Q: A methionine lies amid the greasy side chains on a helical face of an acyl-ACP desaturase from Bacteroidota. How does a nanobody approach it?

The target sequence: MGTGSDPYRSFVYTSFQELATNVSHRRVASLSKKSGNHLLAKMCGLVAADEARHANAYKHFVTRIFELDPSEMMLAFEDMMKRKIVMPAHFLRESGMKISELWAHFSDAAQRCMVYTTQDYIDILISLIKEWGIEEISGLNNEAEKARDYLMNLPQRLQRLSERIKIPEKQYEFKWLSV

The starting nanobody: DVQLVESGGGLVQAGGSLRVSCAASGRTFGILLTGWFRQAPGKEREFVAAISTSTDSTYYADSVKGRFTISRDSAKNTVYLQMNSLKPEDTAVYYCAALALSPGAGGLFYALKIYWGQGTQVTVSS

Predicted starting complex, target first:
Amino acid sequence: MGTGSDPYRSFVYTSFQELATNVSHRRVASLSKKSGNHLLAKMCGLVAADEARHANAYKHFVTRIFELDPSEMMLAFEDMMKRKIVMPAHFLRESGMKISELWAHFSDAAQRCMVYTTQDYIDILISLIKEWGIEEISGLNNEAEKARDYLMNLPQRLQRLSERIKIPEKQYEFKWLSV
Amino acid sequence: DVQLVESGGGLVQAGGSLRVSCAASGRTFGILLTGWFRQAPGKEREFVAAISTSTDSTYYADSVKGRFTISRDSAKNTVYLQMNSLKPEDTAVYYCAALALSPGAGGLFYALKIYWGQGTQVTVSS
């Protein structure tokens, strides 16, 4: 996702992206182990550990920005969530985002394999709202107060939308585990 | 897609040092992690060391910690394994491995796959 040179938006993107890839790689490691591909499981586990440490660093940077520049950081967080950063393509399609059919089909298959799901996306958002203490931040201007209200209500709205999205039965085999 | 070429293997006396290299070519932009596995005769391939492409974080098997150092030269797409204080038990074929994201069958899935080099023999004599 192109955030340009805006560091606040870039830090939100990177925090989210590292958590999403961490979830995906941990799940691939687990599936690889179950299928007997222990070498792939080992390497995916190492990548996931690296991503977790990187995510923690970026989350910490954002926490400090909220302390120093809370209104602009809140507006950046809202803006990135409105841009649906790192959202699975299947969820993007059902939420009305304009995406190519190829991307939607590709992401839908990944969600059916449970590597990175709509629920994972929502859970990551919830964790960042909690980590950054969005509800308790003081010193917001009026525009940023509205952005906070949007962010605080967003997980519930996404959860309702996700419950309407029918995830195909897990009859598709996960093909990521080739030798 | 991704090709890995090892070099630098050979015969060395116990207690000695050897440096092996792994040069990557092809579609290298998708490599997430590069590392080394080794396989002694009659044994399964085992993890030795790895380095992250994005953070340069390093990871080592317990049996080589303190003796082996993995490093990376991003300009050359090359990963190095410096092996010091070598023991006869280190004798094995050393394989470079890269974990990369690649398109799956028909372009419908992303796949995480390990790409392997041809291997380079390291022999440690007593």

A: Every structure and outcome here is a model's prediction, with no binding measured. Numbering runs sequentially along each chain, without an antibody scheme, and swaps are always in the binder. That methionine, the target's Met43, is surrounded by binder residues Leu33, Phe37, Ala97, Leu99 and Ile114. Nearby, CDR2 hydrogen-bonds to the target's Asp50 and Arg53.

Q: What do Ser54Asn in CDR2 and Phe109Ile in CDR3 do?

A: The variant ranks about level with the parent sequence, which stays. Ser54 only grazes the target's Asp50, and asparagine finds no lasting partner. Position 109 trades a faint touch on the target's Phe106 for faint ones on Tyr172 and Glu173, so little seems at stake.

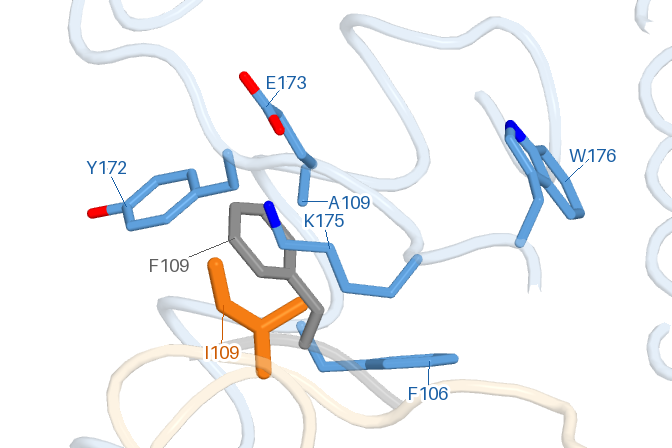
Phe109Ile near the target's Phe106, Tyr172 and Glu173, with the old side chain gray, the new orange and target residues blue. The close-ups each come from a single predicted structure, whose polar contacts are dashed; a bond that most other predictions lack is treated as absent in the text.

Q: And Ser57Asp with Ala111Phe?

A: The calculation strongly disfavors them. Ser57 hydrogen-bonds to the target's Asp50 and Arg53. Aspartate forms a salt bridge with Arg53 but puts a negative charge beside Asp50, which may outweigh it. Phe111 also loses most of alanine's contact with the target's Trp176.

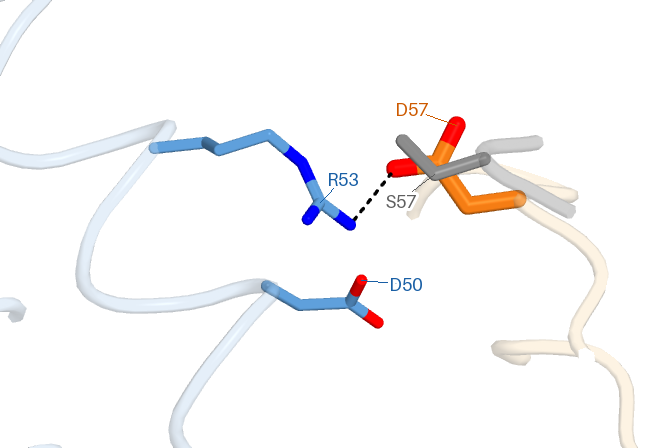
Ser57Asp beside the target's Asp50 and Arg53.

Q: What about Ser54Tyr with Ala111Gly?

A: That variant is far less likely to bind, by the model, which cannot place it reliably. Glycine removes the methyl resting on the target's Trp176, and tyrosine enlarges a marginal residue, but the contacts do not explain the drop.

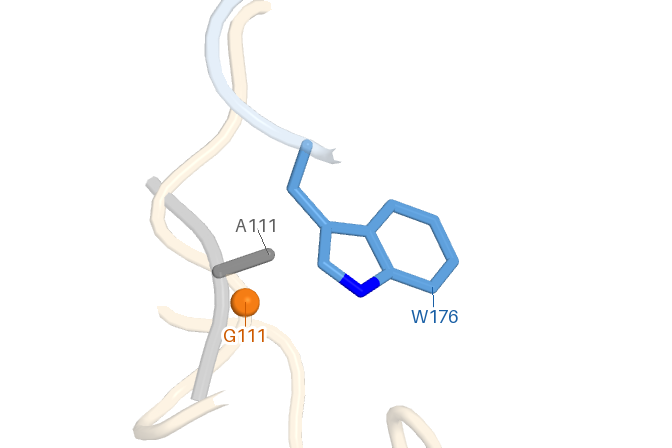
Ala111Gly and the target's Trp176.

Q: How do Ser52Thr and Thr55Trp fare in CDR2?

A: They rank better, and the variant becomes the parent sequence. Thr52 keeps serine's hydrogen bond to the target's Asp50 and adds packing against it. Trp55 gives up threonine's hold on Asp50 to lie against the target's Thr14, Glu18, His54 and Tyr58, hydrogen-bonding to Glu18. A broad ring with an NH donor plausibly suits this partly polar patch, though the swaps share the credit. The binder's Leu32 also gains contact with the target's His25.

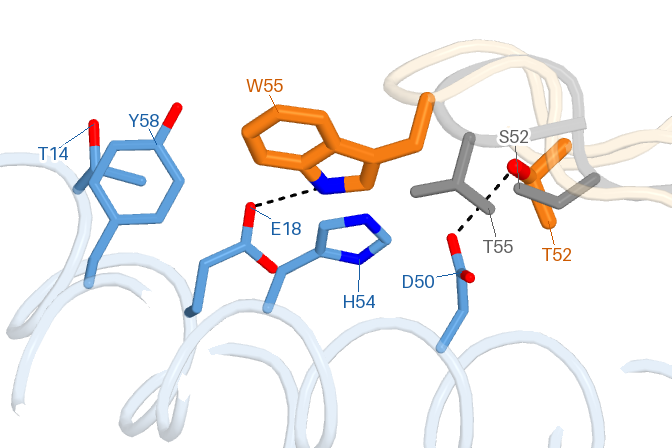
Thr55Trp and Ser52Thr among the target's Thr14, Glu18, Asp50, His54 and Tyr58.

Q: What follows from Leu32Ile and Leu33Val in CDR1?

A: The pair ranks far worse. Position 32 moves from the target's His25 to Val47. Leu33 spans the target's Met43, Leu46 and Val47, whereas the shorter valine misses Leu46, perhaps leaving a gap in the hydrophobic core.

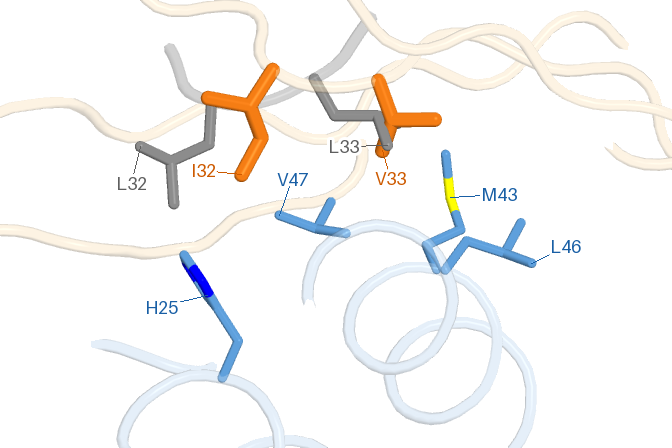
Leu33Val and Leu32Ile by the target's His25, Met43, Leu46 and Val47.

Q: And Leu32Ile with Tyr110Trp?

A: This pairing is favored by the calculation, and both swaps are carried forward. Ile32 now touches the target's Val47 as well as His25. In the parent sequence Tyr110 rests on the target's Leu102 and His105, while tryptophan settles on Phe106 and Ala110, a nonpolar surface suited to its larger ring. Since Ile32 is tolerated here, Val33 looks the likelier cause of the previous loss.

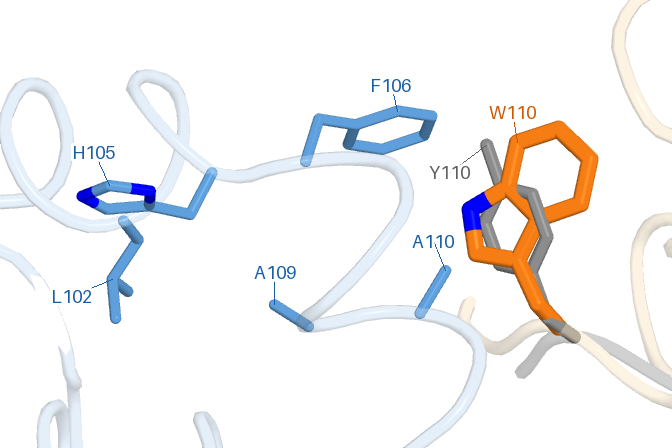
Tyr110Trp near the target's Leu102, His105, Phe106 and Ala110.

Q: What happens with Gly104Pro and Ile114Phe in CDR3?

A: Binding becomes much less likely, by the model, and the pose is uncertain. Gly104 has no regular partner, but proline could restrict the loop. Ile114 fits against the target's Leu39, Leu40 and Met43, where a rigid ring may sit poorly.

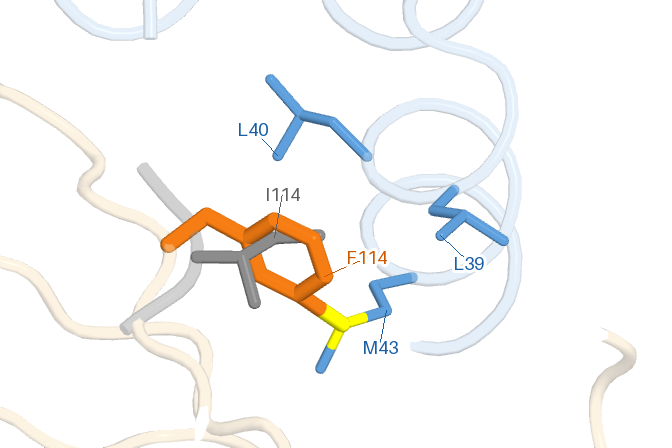
Ile114Phe by the target's Leu39, Leu40 and Met43.

Q: Suppose Ile114Val comes with Ala97Trp?

A: The variant is heavily disfavored, with no dependable pose. Ala97 already touches the target's Met43, so tryptophan probably lacks room. Valine also takes a carbon from the side chain covering the target's Leu39, Leu40 and Met43.

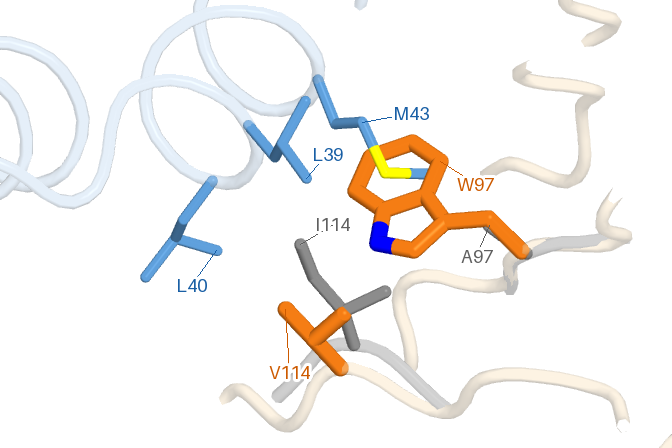
Ile114Val and Ala97Trp, laid onto the earlier pose, by the target's Leu39, Leu40 and Met43.

Q: How about Ser57Arg and Tyr59Asp?

A: They rank much worse, and the model settles on no clear arrangement. By now Ser57 hydrogen-bonds to the target's Asp50 and His54, while Tyr59 covers Leu46 and bonds to Asp50 and Arg53. Arginine may be too bulky, and aspartate offers a charge where Leu46 had nonpolar cover.

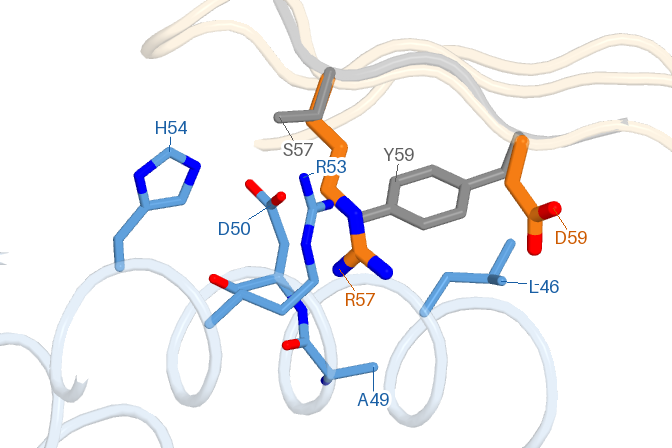
Tyr59Asp and Ser57Arg, laid onto the earlier pose, near the target's Leu46, Asp50, Arg53 and His54.

Q: What do Trp55Ser and Leu108Trp bring?

A: The result is less likely to bind, by the model. Ser55 hydrogen-bonds to the target's Asp50 and His54 but abandons the ring's contacts with Thr14, Glu18 and Tyr58. Position 108 goes from no stable contact to brushing the target's Arg93, so the lost ring is the likelier cause.

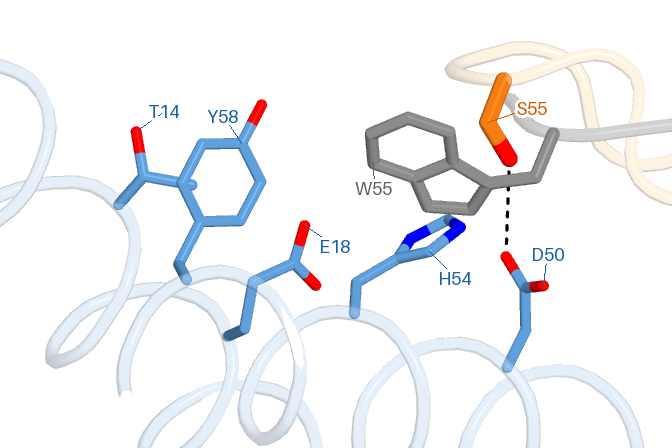
Trp55Ser among the target's Thr14, Glu18, Asp50, His54 and Tyr58.

Q: And Trp55Thr, Trp110Tyr and Ile114Phe together?

A: The calculation disfavors them sharply and yields no trustworthy pose. Two reversions remove the tryptophans on the target's Glu18 patch and on Phe106, while the third swap alters the contact with Met43. Their shares cannot be separated.

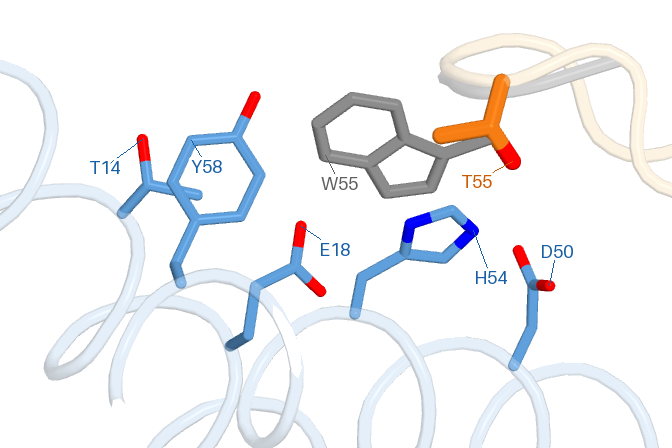
Trp55Thr, laid onto the earlier pose, near the target's Thr14, Glu18, His54 and Tyr58.

Q: What of Leu99Tyr with Ile114Tyr?

A: This variant ranks far worse. Tyr99 keeps leucine's contacts with the target's Met43 and Cys44, adds Leu40 and Val47, and hydrogen-bonds to His25. Tyr114 bonds to the target's Asn37 but lets go of Leu39. The whole binder shifts, parting its Ile32 from His25 and its Trp55 from Thr14 and the Glu18 hydrogen bond. Extra bulk in the core seems to cost good contacts elsewhere.

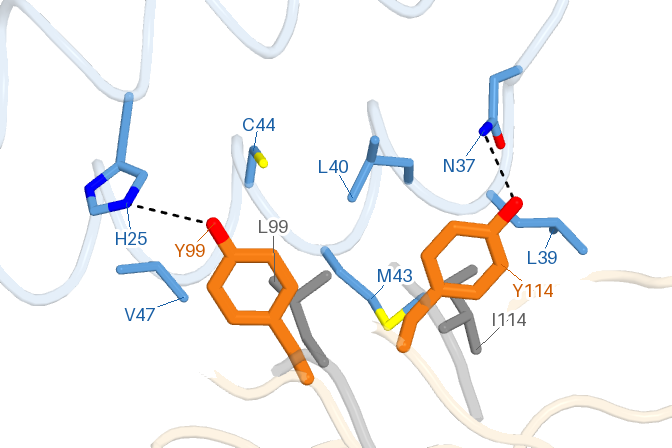
Leu99Tyr and Ile114Tyr among the target's His25, Asn37, Leu39, Leu40, Met43 and Cys44.

Q: How do Ala50Leu, Ser57Pro and Leu101Asn fare?

A: By the model, binding is far less likely, and the placement is unreliable. The binder's Ala50 just reaches the target's Leu46, and leucine may crowd it. Proline cannot make Ser57's hydrogen bonds, and asparagine replaces a leucine resting on the target's Gln111. Any of these could matter.

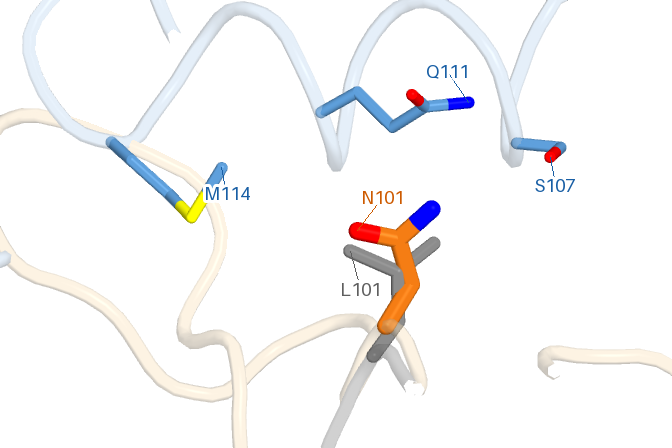
Leu101Asn, laid onto the earlier pose, near the target's Ser107, Gln111 and Met114.

Q: What about Ser54Phe, Tyr59Met and Leu101Tyr?

A: The trio is favored and becomes the parent sequence. Phe54 reaches the target's Gln111, where serine had no partner. Tyr101 keeps leucine's contact with Gln111, adds the target's Ala110, and hydrogen-bonds to His25 and the Gln111 backbone, so a ring with a polar tip seems well matched. Met59 still covers the target's Leu46 but drops the bonds to Asp50 and Arg53, which are apparently dispensable in this combination. No swap earns the credit alone.

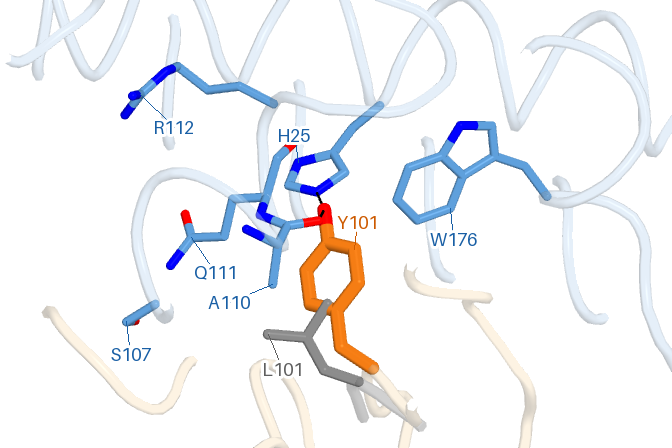
Leu101Tyr beside the target's His25, Ala110 and Gln111.

Q: And Leu99Val with Tyr101Leu?

A: They rank much worse, leaving the pose in doubt. Valine shortens the side chain lying on the target's Met43 and Cys44, and leucine cannot supply Tyr101's hydrogen bonds. Earlier parent sequences manage with Leu101, which casts suspicion on Val99 without proving it.

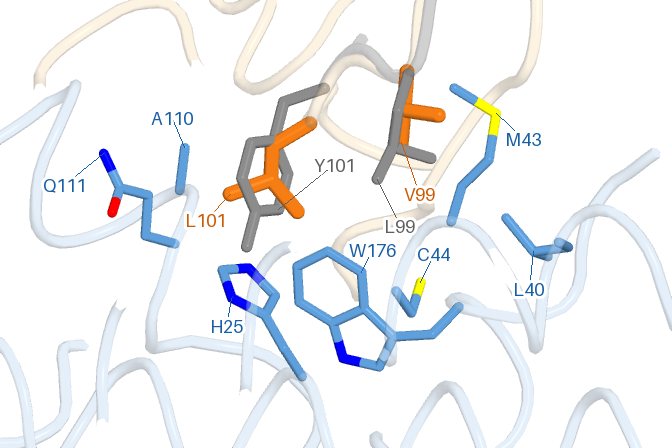
Tyr101Leu and Leu99Val, laid onto the earlier pose, near the target's His25, Met43, Cys44 and Gln111.

Q: What changes with Phe109Ser and Ala111Gly?

A: The calculation has no real preference, so the parent sequence stands. Phe109 now lies on the target's Met114 and Lys175, while serine only skims Lys175. Ala111 has no persistent contact at this stage, and glycine grazes the target's Trp176. This edge appears forgiving.

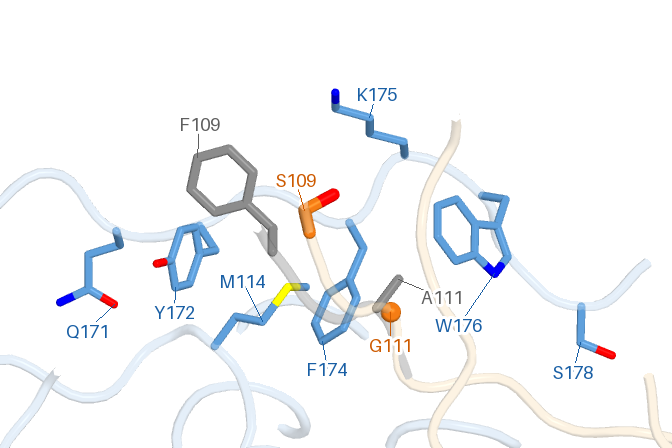
Phe109Ser and Ala111Gly near the target's Met114, Lys175 and Trp176.

Q: And Ala50Tyr with Leu108Val?

A: The variant is strongly disfavored. Tyr50 presses on the target's Met43 and Leu46, where alanine hardly reaches Leu46. But the binder's Phe37 and Ala97 lose Met43, and its Phe47 loses Leu46. Position 108 has no steady partner either way, so the tyrosine probably wedges the core apart.

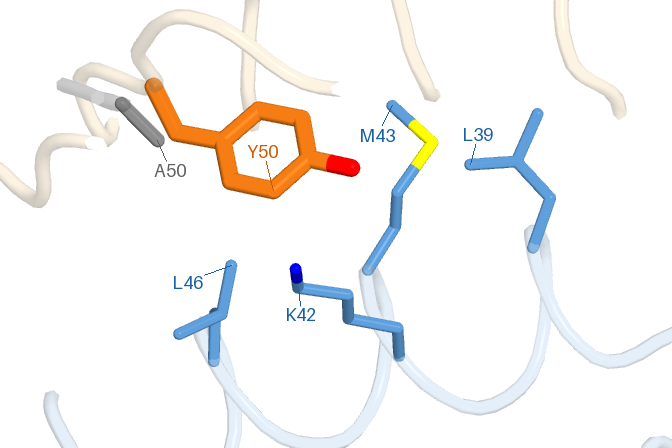
Ala50Tyr by the target's Leu39, Lys42, Met43 and Leu46.

Q: Which design comes out best overall?

A: The one carrying Leu32Ile, Ser52Thr, Ser54Phe, Thr55Trp, Tyr59Met, Leu101Tyr and Tyr110Trp. It ranks far better than the start, with a confidently predicted interface.

Its sequence: DVQLVESGGGLVQAGGSLRVSCAASGRTFGIILTGWFRQAPGKEREFVAAITTFWDSTMYADSVKGRFTISRDSAKNTVYLQMNSLKPEDTAVYYCAALAYSPGAGGLFWALKIYWGQGTQVTVSS

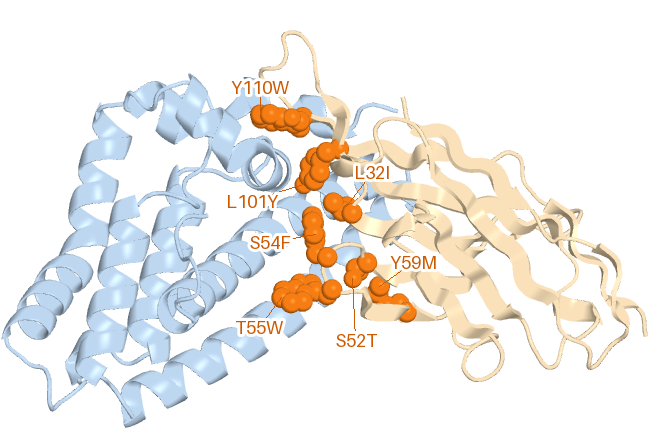
The final complex, with the target pale blue, the binder pale orange and side chains that differ from the start as orange spheres.

Q: What does this target want from a binder?

A: The predictions favor a close hydrophobic fit around the target's Met43, Leu39 and Leu46. That means Leu33, Leu99 and Ile114 in the binder, backed by framework Phe37, Phe47 and Trp116, with small alanines at 50 and 97. Beside the target's Asp50 they favor small neutral hydroxyls, the binder's Thr52 and Ser57. Around that core they favor aromatics: Trp55 on the target's Glu18 patch, Tyr101 between His25 and Gln111, Phe54 on Gln111, and Trp110 on Phe106. Binder position 109 looks permissive.

These preferences are inferred from combined swaps, but they argue against enlarging or trimming the core side chains, placing an acid beside the target's Asp50, or adding contacts that displace existing ones.